A lone glutamate puts a negative charge on a loop otherwise made of glycine, alanine and glutamine. That loop and the strands beside it form the binding site on the target, large ribosomal subunit protein bL25 from Tolumonas auensis. The binder is an antibody Fv. All structures and binding outcomes here are computed predictions, not laboratory measurements.

Target sequence: MSFTFQTEVRADLGKGASRRLRRAEQVPAILYGAGQEAVSLVLDHNKVITAQQEAAFYSEVLTLVVDGKEVKVKVAAVQRHPVKPKVVHLDFIRA

Starting binder: VH: EVQLVQSGAEVKKPGSSVKVSCKASGYNFIRAGYSWVRQAPGQGLEWMGEIIPLYDVTYYAQKFQGRVTITADESTSTAYMELSSLRSEDTAVYYCARFGLGLDSDGMYWGQGTLVTVSS VL: NFMLTQPHSVSESPGKTVTISCTRSSGSITKSFVQWYQQRPGSAPTTVIYRNDKRPSGVPDRFSGSIDSSSNSASLTISGLKTEDEADYYCQSGDILETEAVFGGGTKLTVL

Co-folded model of the target and the binder:
């Protein structure tokens, strides 16, 4: 099975109200490539927690859906909370 | 403090290659990415490519694909950019720039630049 | 691919506020980070804004960045202008579908 994650671009860096990255159900991420820090994303925490239990999550090409378009990526880094079973941050690179 | 020190100016003949070095200090070398950007006389900035040693990836601008090679040597904390098949249009100042990774990124720090002159 | 369009030049008096625009030709400005670089004559660029609105350590808080989704543009705002702010300013962004970084053409700021 391939991994596919729906994402939302963090609009809170522009006009209007900020979104809280500290919500328990969301994981902030950065997709790197082509200008160092291409985009800031938010993923669903429960789906990330489930997927990270598989070795394939760390080794295979994944699909992110960004603004309705599929982007092929690999997980580059995962930061976890030191105490809680929580993913704090993801780094993705282009595949 | 983050510092990037580039190799000195070079004069090259058309058809040859140049390799510019960028020595990093003041942080863990592999916990950052390194971009290469050039600026022709009187012109704007042009991105050439980047390397992220920790993630073992390198990206190139399509314009330079096949002519540019970007590498890193962790043991010397040095990034390199090599441009082959030089033309007079490649006369420019070549900059390296370092960017941080993750949510704790601190922006981009630039080297002093390396003038490469391509003339017959 | 896309282009970032900046005014060729802007000018303003010391103590006043200036805004430099950076308009993206296609795709949404909100889908990639925007950086701003300052380049004084004969010098390397330095970063004044990264990730749309963040300042590196040592950059005065009179420099600010913003995004306007309705005009598909980013802006660099410099308040309390000083003569030392006279420089070329470049915006830079990427593309979610492309692997290349794109720079704006640059804006010459004159402080009169």
């Amino acid at each position: 099975m391939s991994f596919t994650f729906q994402t939302e671009v963090r609009a809170d860096l522009g006009k209007g109200a900020s979104r809280r990255l500290r919500r328990a159900e969301q994981v902030p991420a950065i997709l790197y490539g082509a200008g160092q820090e291409a985009v800031s994303l938010v993923l669903d925490h429960n789906k990330v927690i489930t997927a990270q239990q598989e070795a394939a999550f760390y080794s295979e090409v994944l699909t992110l859906v960004v603004d309705g378009k599929e982007v092929k990526v690999k997980v580059a880094a995962v930061q976890r909370h030191p105490v809680k079973p929580k993913v704090v941050h993801l780094d993705f690179i282009r595949a | 403090e983050v510092q990037l020190v580039q190799s000195g100016a070079e004069v090259k003949k058309p058809g040859s290659s140049v390799k510019v070095s960028c020595k990093a200090s003041g942080y863990n070398f592999i916990r950052a990415g390194y971009s290469w950007v050039r600026q022709a006389p009187g012109q704007g900035l042009e991105w050439m490519g980047e390397i992220i040693p920790l993630y073992d990836v390198t990206y190139y601008a399509q314009k330079f694909q096949g002519r540019v090679t970007i590498t890193a040597d962790e043991s010397t904390s040095t990034a390199y950019m090599e441009l082959s098949s030089l033309r007079s249009e490649d006369t420019a100042v070549y900059y390296c720039a370092r960017f941080g990774l993750g949510l704790d990124s601190d922006g981009m720090y630039w080297g002093q630049g390396t003038l490469v002159t391509v003339s017959s | 691919n896309f282009m970032l369009t900046q005014p060729h030049s802007v000018s303003e008096s010391p103590g006043k506020t200036v805004t430099i625009s950076c308009t993206r030709s296609s795709g949404s400005i909100t889908k990639s980070f925007v950086q701003w670089y300052q380049q004084r004559p004969g010098s390397a660029p330095t970063t004044v804004i990264y990730r749309n609105d963040k300042r590196p350590s040592g950059v005065p808080d009179r420099f600010s960045g913003s995004i306007d989704s309705s005009s598909n543009s980013a802006s660099l705002t410099i308040s309390g202008l000083k003569t030392e702010d006279e420089a070329d300013y470049y915006c830079q962004s990427g593309d979610i579908l492309e692997t290349e970084a794109v720079f704006g053409g640059g804006t010459k700021l004159t402080v009169l």

Numbering runs sequentially along each chain rather than by an antibody scheme. Binder residues are marked VH or VL, and unmarked residues are the target's. Each round edits the parent, meaning the best design so far, and edits are carried forward only where stated.

Is VL Leu97Ser, which replaces a CDR-L3 leucine resting against target Lys69, predicted to improve on the starting binder? No, the two are roughly equal. The serine keeps that contact and hydrogen-bonds to Lys69, while its backbone bonds to Arg94. Neighbouring VL Ile96 loses its own backbone bond to Arg94, so gains and losses may cancel.

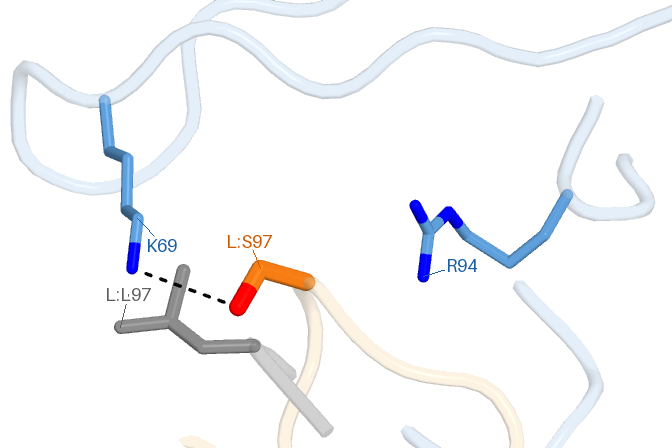
VL Leu97Ser, with the old side chain in gray, the new one in orange, and target Lys69 and Arg94 in blue. Dashes in these pictures mark polar contacts in a single prediction; only those that persist from model to model count as bonds in the text.

In CDR-H3, the backbone of VH Gly102 hydrogen-bonds to target Tyr32. Does VH Gly102Lys bring about stronger binding than the parent's? No, predicted binding weakens. The variant cannot be placed reliably on the target, so its contacts are unknown. The loop may need glycine's flexibility or lack room for a long side chain.

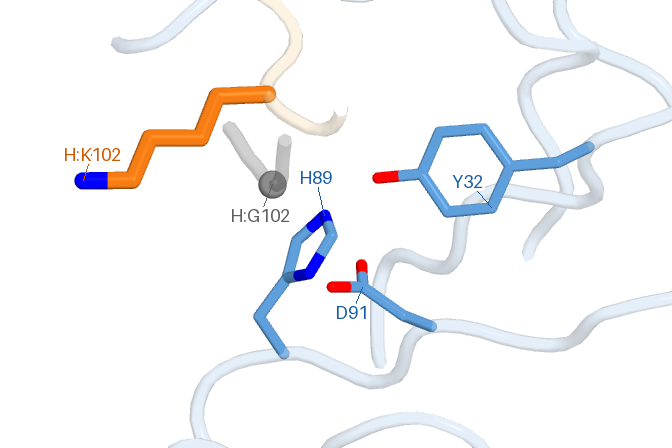
VH Gly102Lys with target Tyr32, His89 and Asp91.

VH Met108 in CDR-H3 lies against target Gln36, and VL Glu100 in CDR-L3 just grazes Ala34. Would you expect VH Met108Pro together with VL Glu100Ser to destabilise the complex? Yes, it is predicted to be destabilised, and no dependable arrangement emerges. Proline could distort CDR-H3, but this round cannot separate the two edits.

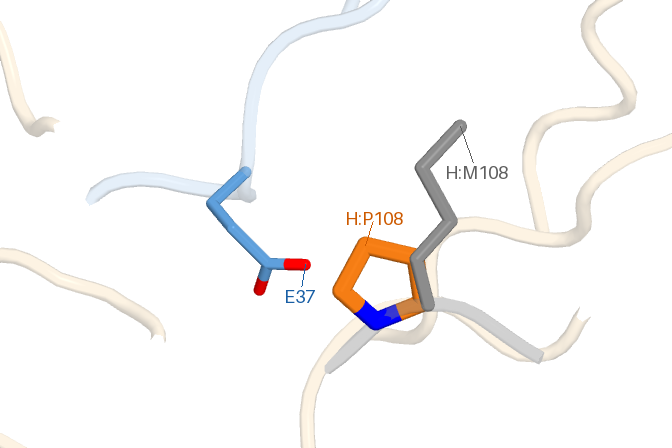
VH Met108Pro with target Glu37, the old binder overlaid on the new pose.

VL Arg51 in CDR-L2 forms a salt bridge with target Glu37. Would VL Arg51Tyr make a stronger or a weaker candidate? Weaker, the prediction suggests. Its placement is too uncertain to read, but a neutral tyrosine cannot replace the charge pairing, which probably explains the loss.

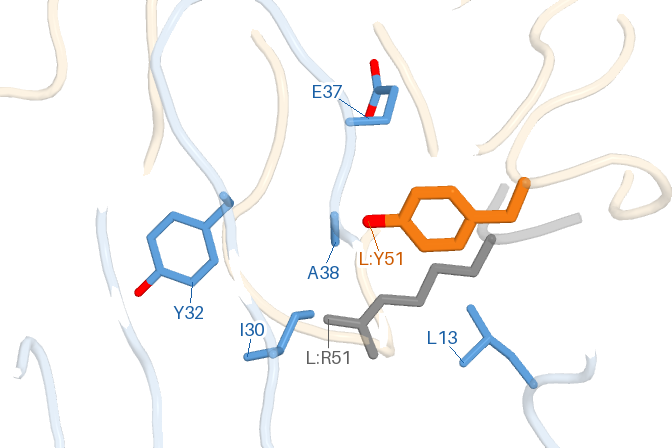
VL Arg51Tyr with target Leu13, Ile30, Tyr32, Glu37 and Ala38.

VL Ser32 in CDR-L1 hydrogen-bonds to the backbone of target Ala38. Is VL Ser32Asp predicted to be an improvement on the parent? No, it is a step backward, with no trustworthy set of contacts. Aspartate lacks serine's hydrogen-bond donor and would bring a negative charge near Glu37, and either could hurt.

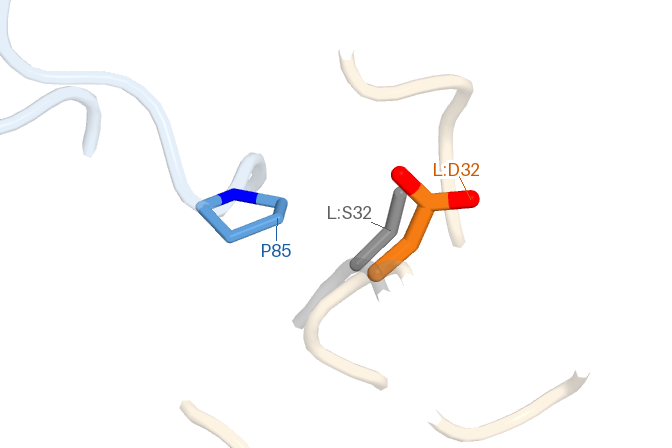
VL Ser32Asp with target Pro85, the old binder overlaid on the new pose.

VH Phe99 in CDR-H3 presses on target Gln36, while VL Lys31 in CDR-L1 touches Val9 and forms a salt bridge with Asp67. Do VH Phe99Leu and VL Lys31Arg together bring about stronger binding? Yes, stronger binding is predicted, and both edits enter the parent. The leucine contacts Gln36 and Glu37, and the arginine keeps the Asp67 bridge. The binder also shifts: VH Tyr55 gains a hydrogen bond to Tyr32 as VH Gly102 loses one, and VH Leu103 trades His89 for Ile30. This reseating may explain the gain, though neither edit can be credited alone.

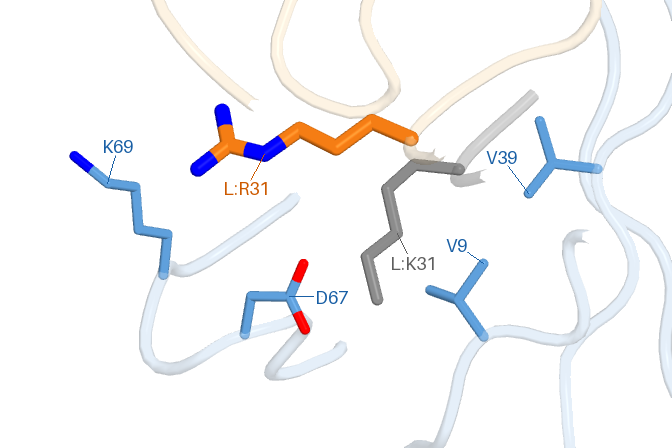
VL Lys31Arg with target Val9, Val39, Asp67 and Lys69.

Would you expect VH Leu99Ser, which removes the leucine now touching target Gln36 and Glu37, to destabilise the complex? No, modelled stability stays about the same. Serine makes no lasting target contact, but hydrogen bonds appear from VH Ser105 to Glu37, VL Ser32 to Gln36 and VL Gln92 to the Gly35 backbone. These may make up for the lost packing.

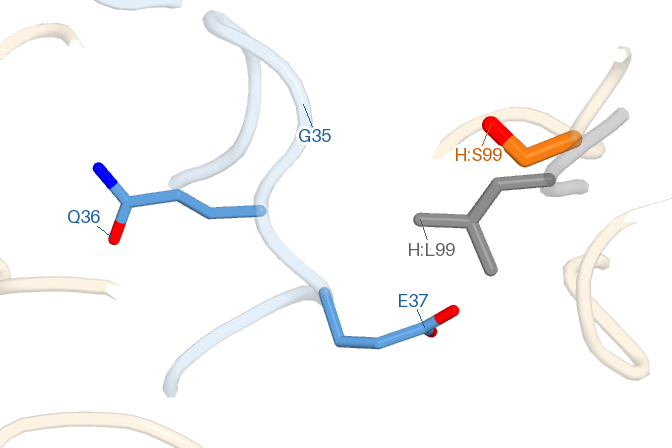
VH Leu99Ser with target Gly35, Gln36 and Glu37.

VH Met108 now only brushes target Gly35. Would VH Met108Arg make a stronger or a weaker candidate? Far weaker, by prediction. No reliable bound structure is available to explain this, but a long, charged side chain may fit poorly at the base of CDR-H3, near where VH meets VL.

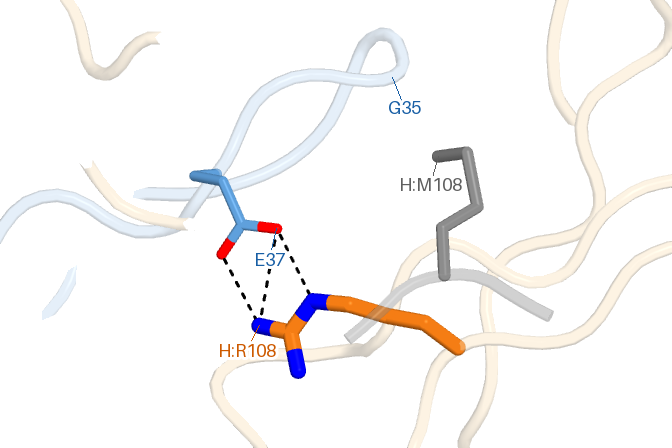
VH Met108Arg with target Gly35 and Glu37.

VH Glu50 in CDR-H2 touches target Ala34 and hydrogen-bonds to the backbone of both Ala34 and Gly35. Is VH Glu50Asn predicted to improve on the parent? No, it is roughly equal. Asparagine keeps the packing and the bond at Ala34 but gives up the bond to Gly35. A neutral polar group apparently serves about as well as a charged one here.

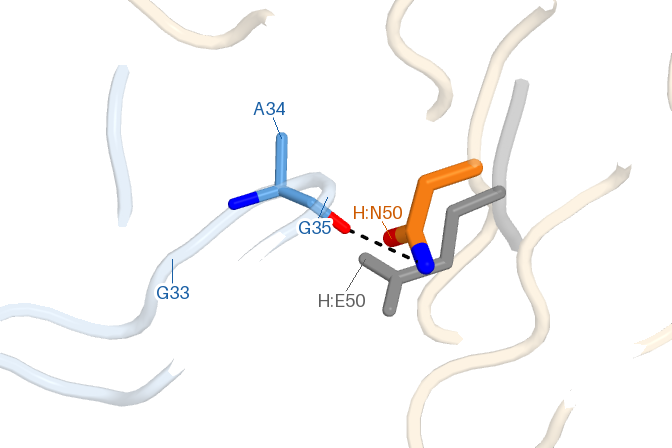
VH Glu50Asn with target Gly33, Ala34 and Gly35.

VL Leu97 still rests against target Lys69. Does VL Leu97Ser bring about stronger binding in the present parent? Yes, computed binding strengthens, and the edit is kept. Serine stays against Lys69, while VL Ile96 reaches Val71, VL Ser32 bonds to Gln36 and VL Tyr50 meets Glu37, although VL Arg31 loses its Asp67 bridge. Since this edit was neutral in the first round, the smaller side chain may help only once the binder has shifted.

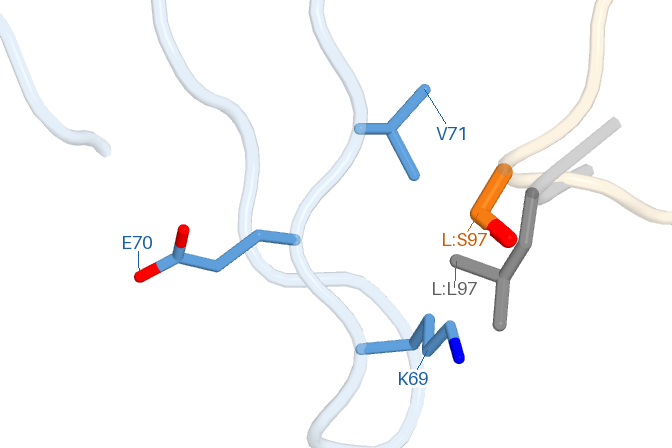
VL Leu97Ser with target Lys69, Glu70 and Val71.

VH Leu101 in CDR-H3 leans on target Tyr32. Would you expect VH Leu101Phe to destabilise the complex? Yes, the modelled complex is less stable. Phenylalanine still meets Tyr32, but VH Leu103 leaves Ala38 and VL Ser32 loses its bond to Gln36. The larger ring may nudge the binder out of its fit around the target loop.

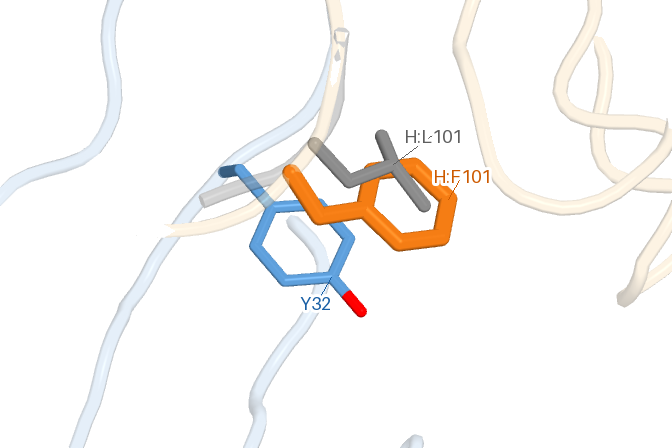
VH Leu101Phe with target Tyr32.

Further along CDR-H3, VH Leu103 contacts target Asp12, Ile30 and Ala38. Would VH Leu103Phe make a stronger or a weaker candidate? Neither; the predictions seem equivalent. The ring keeps Ile30 and exchanges the other partners for Ser18 and Ser40, suggesting that this patch has room for either hydrophobic shape.

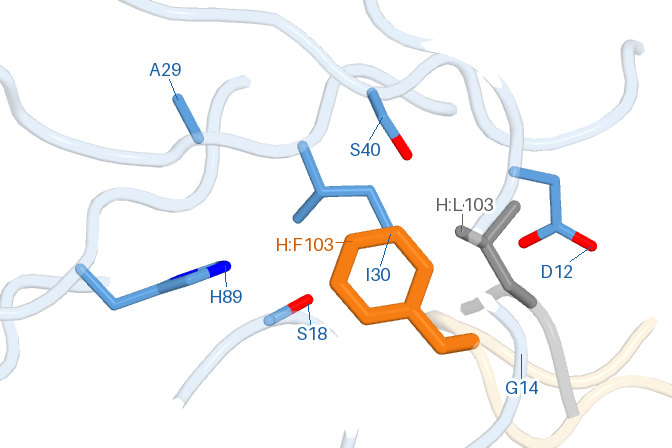
VH Leu103Phe with target residues including Asp12, Ser18, Ile30 and Ser40.

VL Arg31 now sits against target Lys69, one positive charge beside another. Is restoring lysine with VL Arg31Lys predicted to be an improvement? No, it is about level with the parent. Lysine touches Asp67 and bonds to its backbone, while VL Ser32 loses its bond to Gln36. The tie hints that VH Phe99Leu mattered more in the earlier pair, though the parent has changed since.

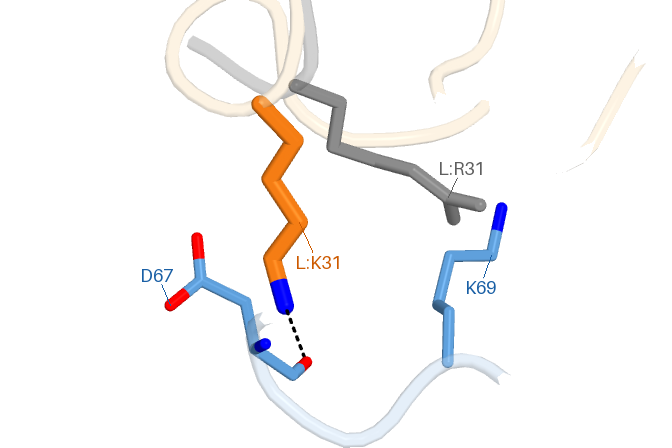
VL Arg31Lys with target Asp67 and Lys69.

The backbone of VL Glu100 now hydrogen-bonds to target Gln36. Does VL Glu100Ser on its own bring about stronger binding? Yes, predicted binding is slightly stronger, and the edit joins the parent. Serine makes the same backbone bond, so the contacts do not explain the gain. The result casts suspicion on proline in the earlier pairing with VH Met108Pro, albeit in a different parent.

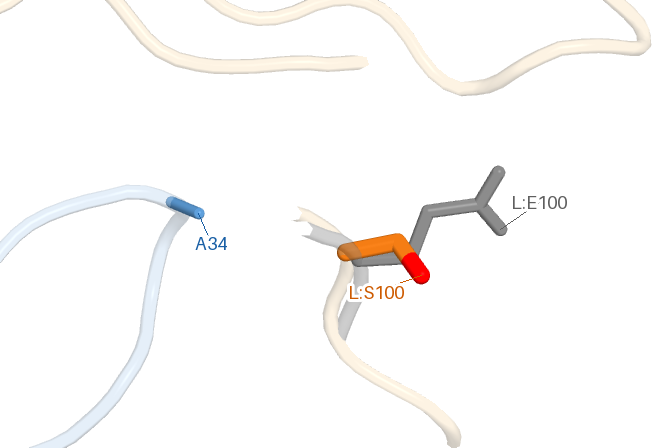
VL Glu100Ser with target Ala34.

In CDR-H2, VH Tyr55 hydrogen-bonds to target Tyr32 and nestles against it, Ala76 and Ile93. VH Tyr59 covers Gly33, Ala34 and Arg94, bonding to the Arg94 backbone. Would VH Tyr55Asn with VH Tyr59Thr make a stronger or a weaker candidate? Weaker, according to the prediction. Asparagine bonds only to the Ala76 backbone, and threonine hardly reaches Ala34 and Arg94. Losing broad aromatic surfaces is the likely cost, though each edit's share is unknown.

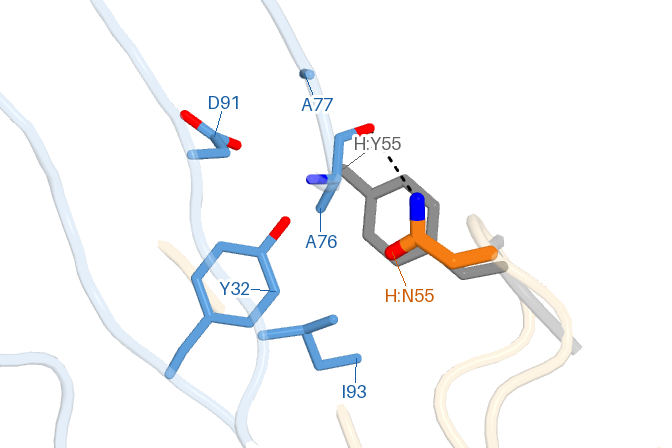
VH Tyr55Asn with target Tyr32, Ala76, Ala77, Asp91 and Ile93.

VL Gln35 in CDR-L1 touches target Glu37. Is VL Gln35Arg predicted to improve on the parent? No, it falls behind. The new arginine forms a salt bridge with Glu37 and bonds to the Gly35 backbone, but VL Arg51 loses its own bridge, and VH Leu99 and VL Tyr50 lose touch with Glu37. The added charge seems to displace partners that already suited the glutamate.

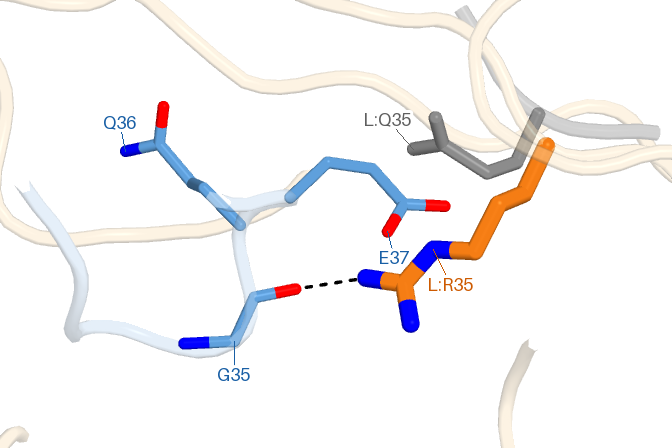
VL Gln35Arg with target Gly35, Gln36 and Glu37.

Does VH Leu101Tyr, again replacing the leucine against target Tyr32, bring about stronger binding? No, computed binding weakens. Tyrosine keeps the Tyr32 contact, but VH Leu103 comes away from Ile30. Both aromatic replacements cost that neighbour a contact, suggesting that a ring is too bulky here, with or without a hydroxyl.

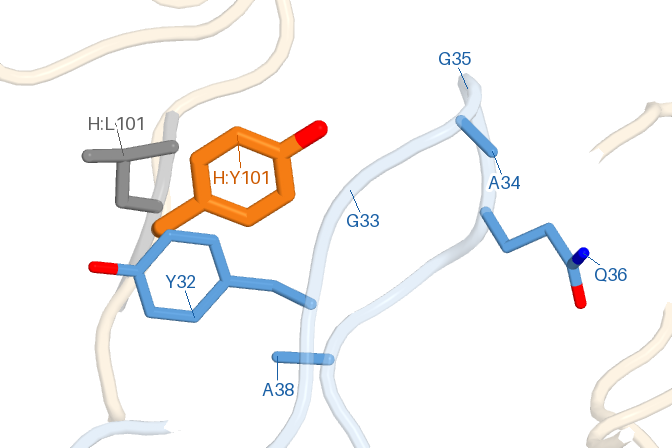
VH Leu101Tyr with target Tyr32 through Gln36, and Ala38.

In this parent, VH Met108 makes only glancing contact with target Gly35 and Glu37. Would you expect VH Met108Arg to destabilise this complex? Yes, destabilisation is predicted. Arginine does form a salt bridge with Glu37, but packing is lost between VH Glu50 and Ala34, VH Leu99 and Glu37, and VH Leu101 and Tyr32. Accommodating it probably disturbs more than the bridge repays, consistent with its earlier poor showing.

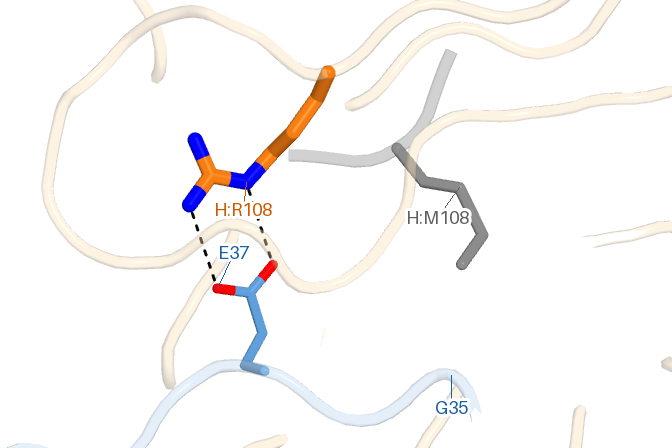
VH Met108Arg with target Gly35 and Glu37.

VL Tyr50, a framework residue, lies against target Glu37. Would VL Tyr50Asn make a stronger or a weaker candidate? Stronger, the prediction indicates, and the edit is kept. Asparagine holds the contact and adds a hydrogen bond to Glu37, while VH Leu99 gains Gly35 and Gln36 and VH Leu103 reaches Ser40. A small neutral donor seems to let the target loop settle in while leaving the VL Arg51 bridge intact.

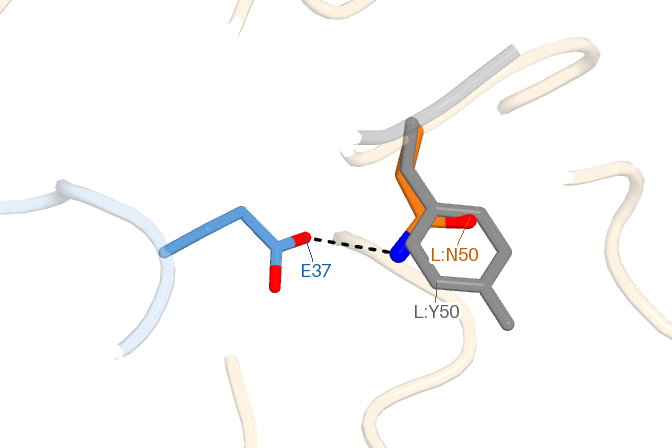
VL Tyr50Asn with target Glu37.

This last variant is the best design overall: VH: EVQLVQSGAEVKKPGSSVKVSCKASGYNFIRAGYSWVRQAPGQGLEWMGEIIPLYDVTYYAQKFQGRVTITADESTSTAYMELSSLRSEDTAVYYCARLGLGLDSDGMYWGQGTLVTVSS VL: NFMLTQPHSVSESPGKTVTISCTRSSGSITRSFVQWYQQRPGSAPTTVINRNDKRPSGVPDRFSGSIDSSSNSASLTISGLKTEDEADYYCQSGDISETSAVFGGGTKLTVL

It carries VH Phe99Leu and the VL edits Lys31Arg, Tyr50Asn, Leu97Ser and Glu100Ser. Its predicted binding is far better than the starting binder's, with moderate confidence in the modelled interface.

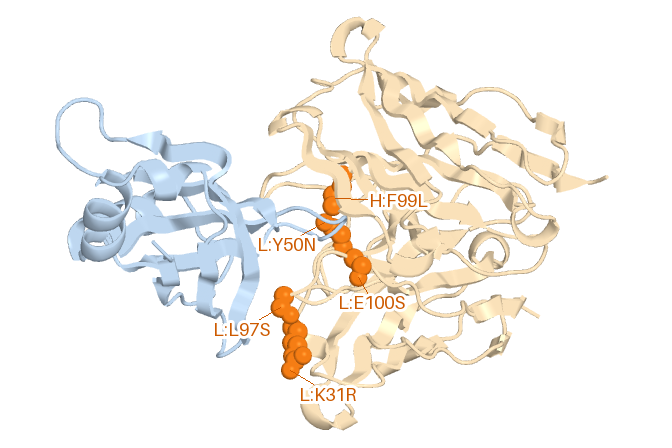
The whole final complex, with the target in pale blue, the binder in pale orange, and side chains that differ from the start as orange spheres.

Against this target, the predictions favor a binder that fits closely around the loop from Gly33 to Ala38. Target Glu37 is best served by a single positive partner, VL Arg51, supported by neutral polar side chains at VL Asn50, VL Gln35 and VH Ser105. Target Gln36 takes hydrogen bonds from VL Ser32 and the CDR-L3 backbone, while the target loop's backbone accepts either glutamate or asparagine at VH position 50.

On the neighbouring strands, the predictions favor keeping the aromatic pair VH Tyr55 and VH Tyr59, leucine at VH position 101 against Tyr32, and leucine or phenylalanine at VH position 103 against Ile30. VL Ile96, though never edited, covers a hydrophobic patch of Leu31, Val39, Val66 and Val71. Serine suits VL position 97 in the shifted binder and helps slightly at VL position 100. Leucine and serine do about equally well at VH position 99, as do lysine and arginine at VL position 31.

The predictions disfavor extra arginines at VL position 35 or VH position 108, aromatic rings at VH position 101, aspartate at VL position 32, tyrosine in place of VL Arg51, and lysine in place of VH Gly102. Above all, they favor new contacts that leave the surrounding ones in place.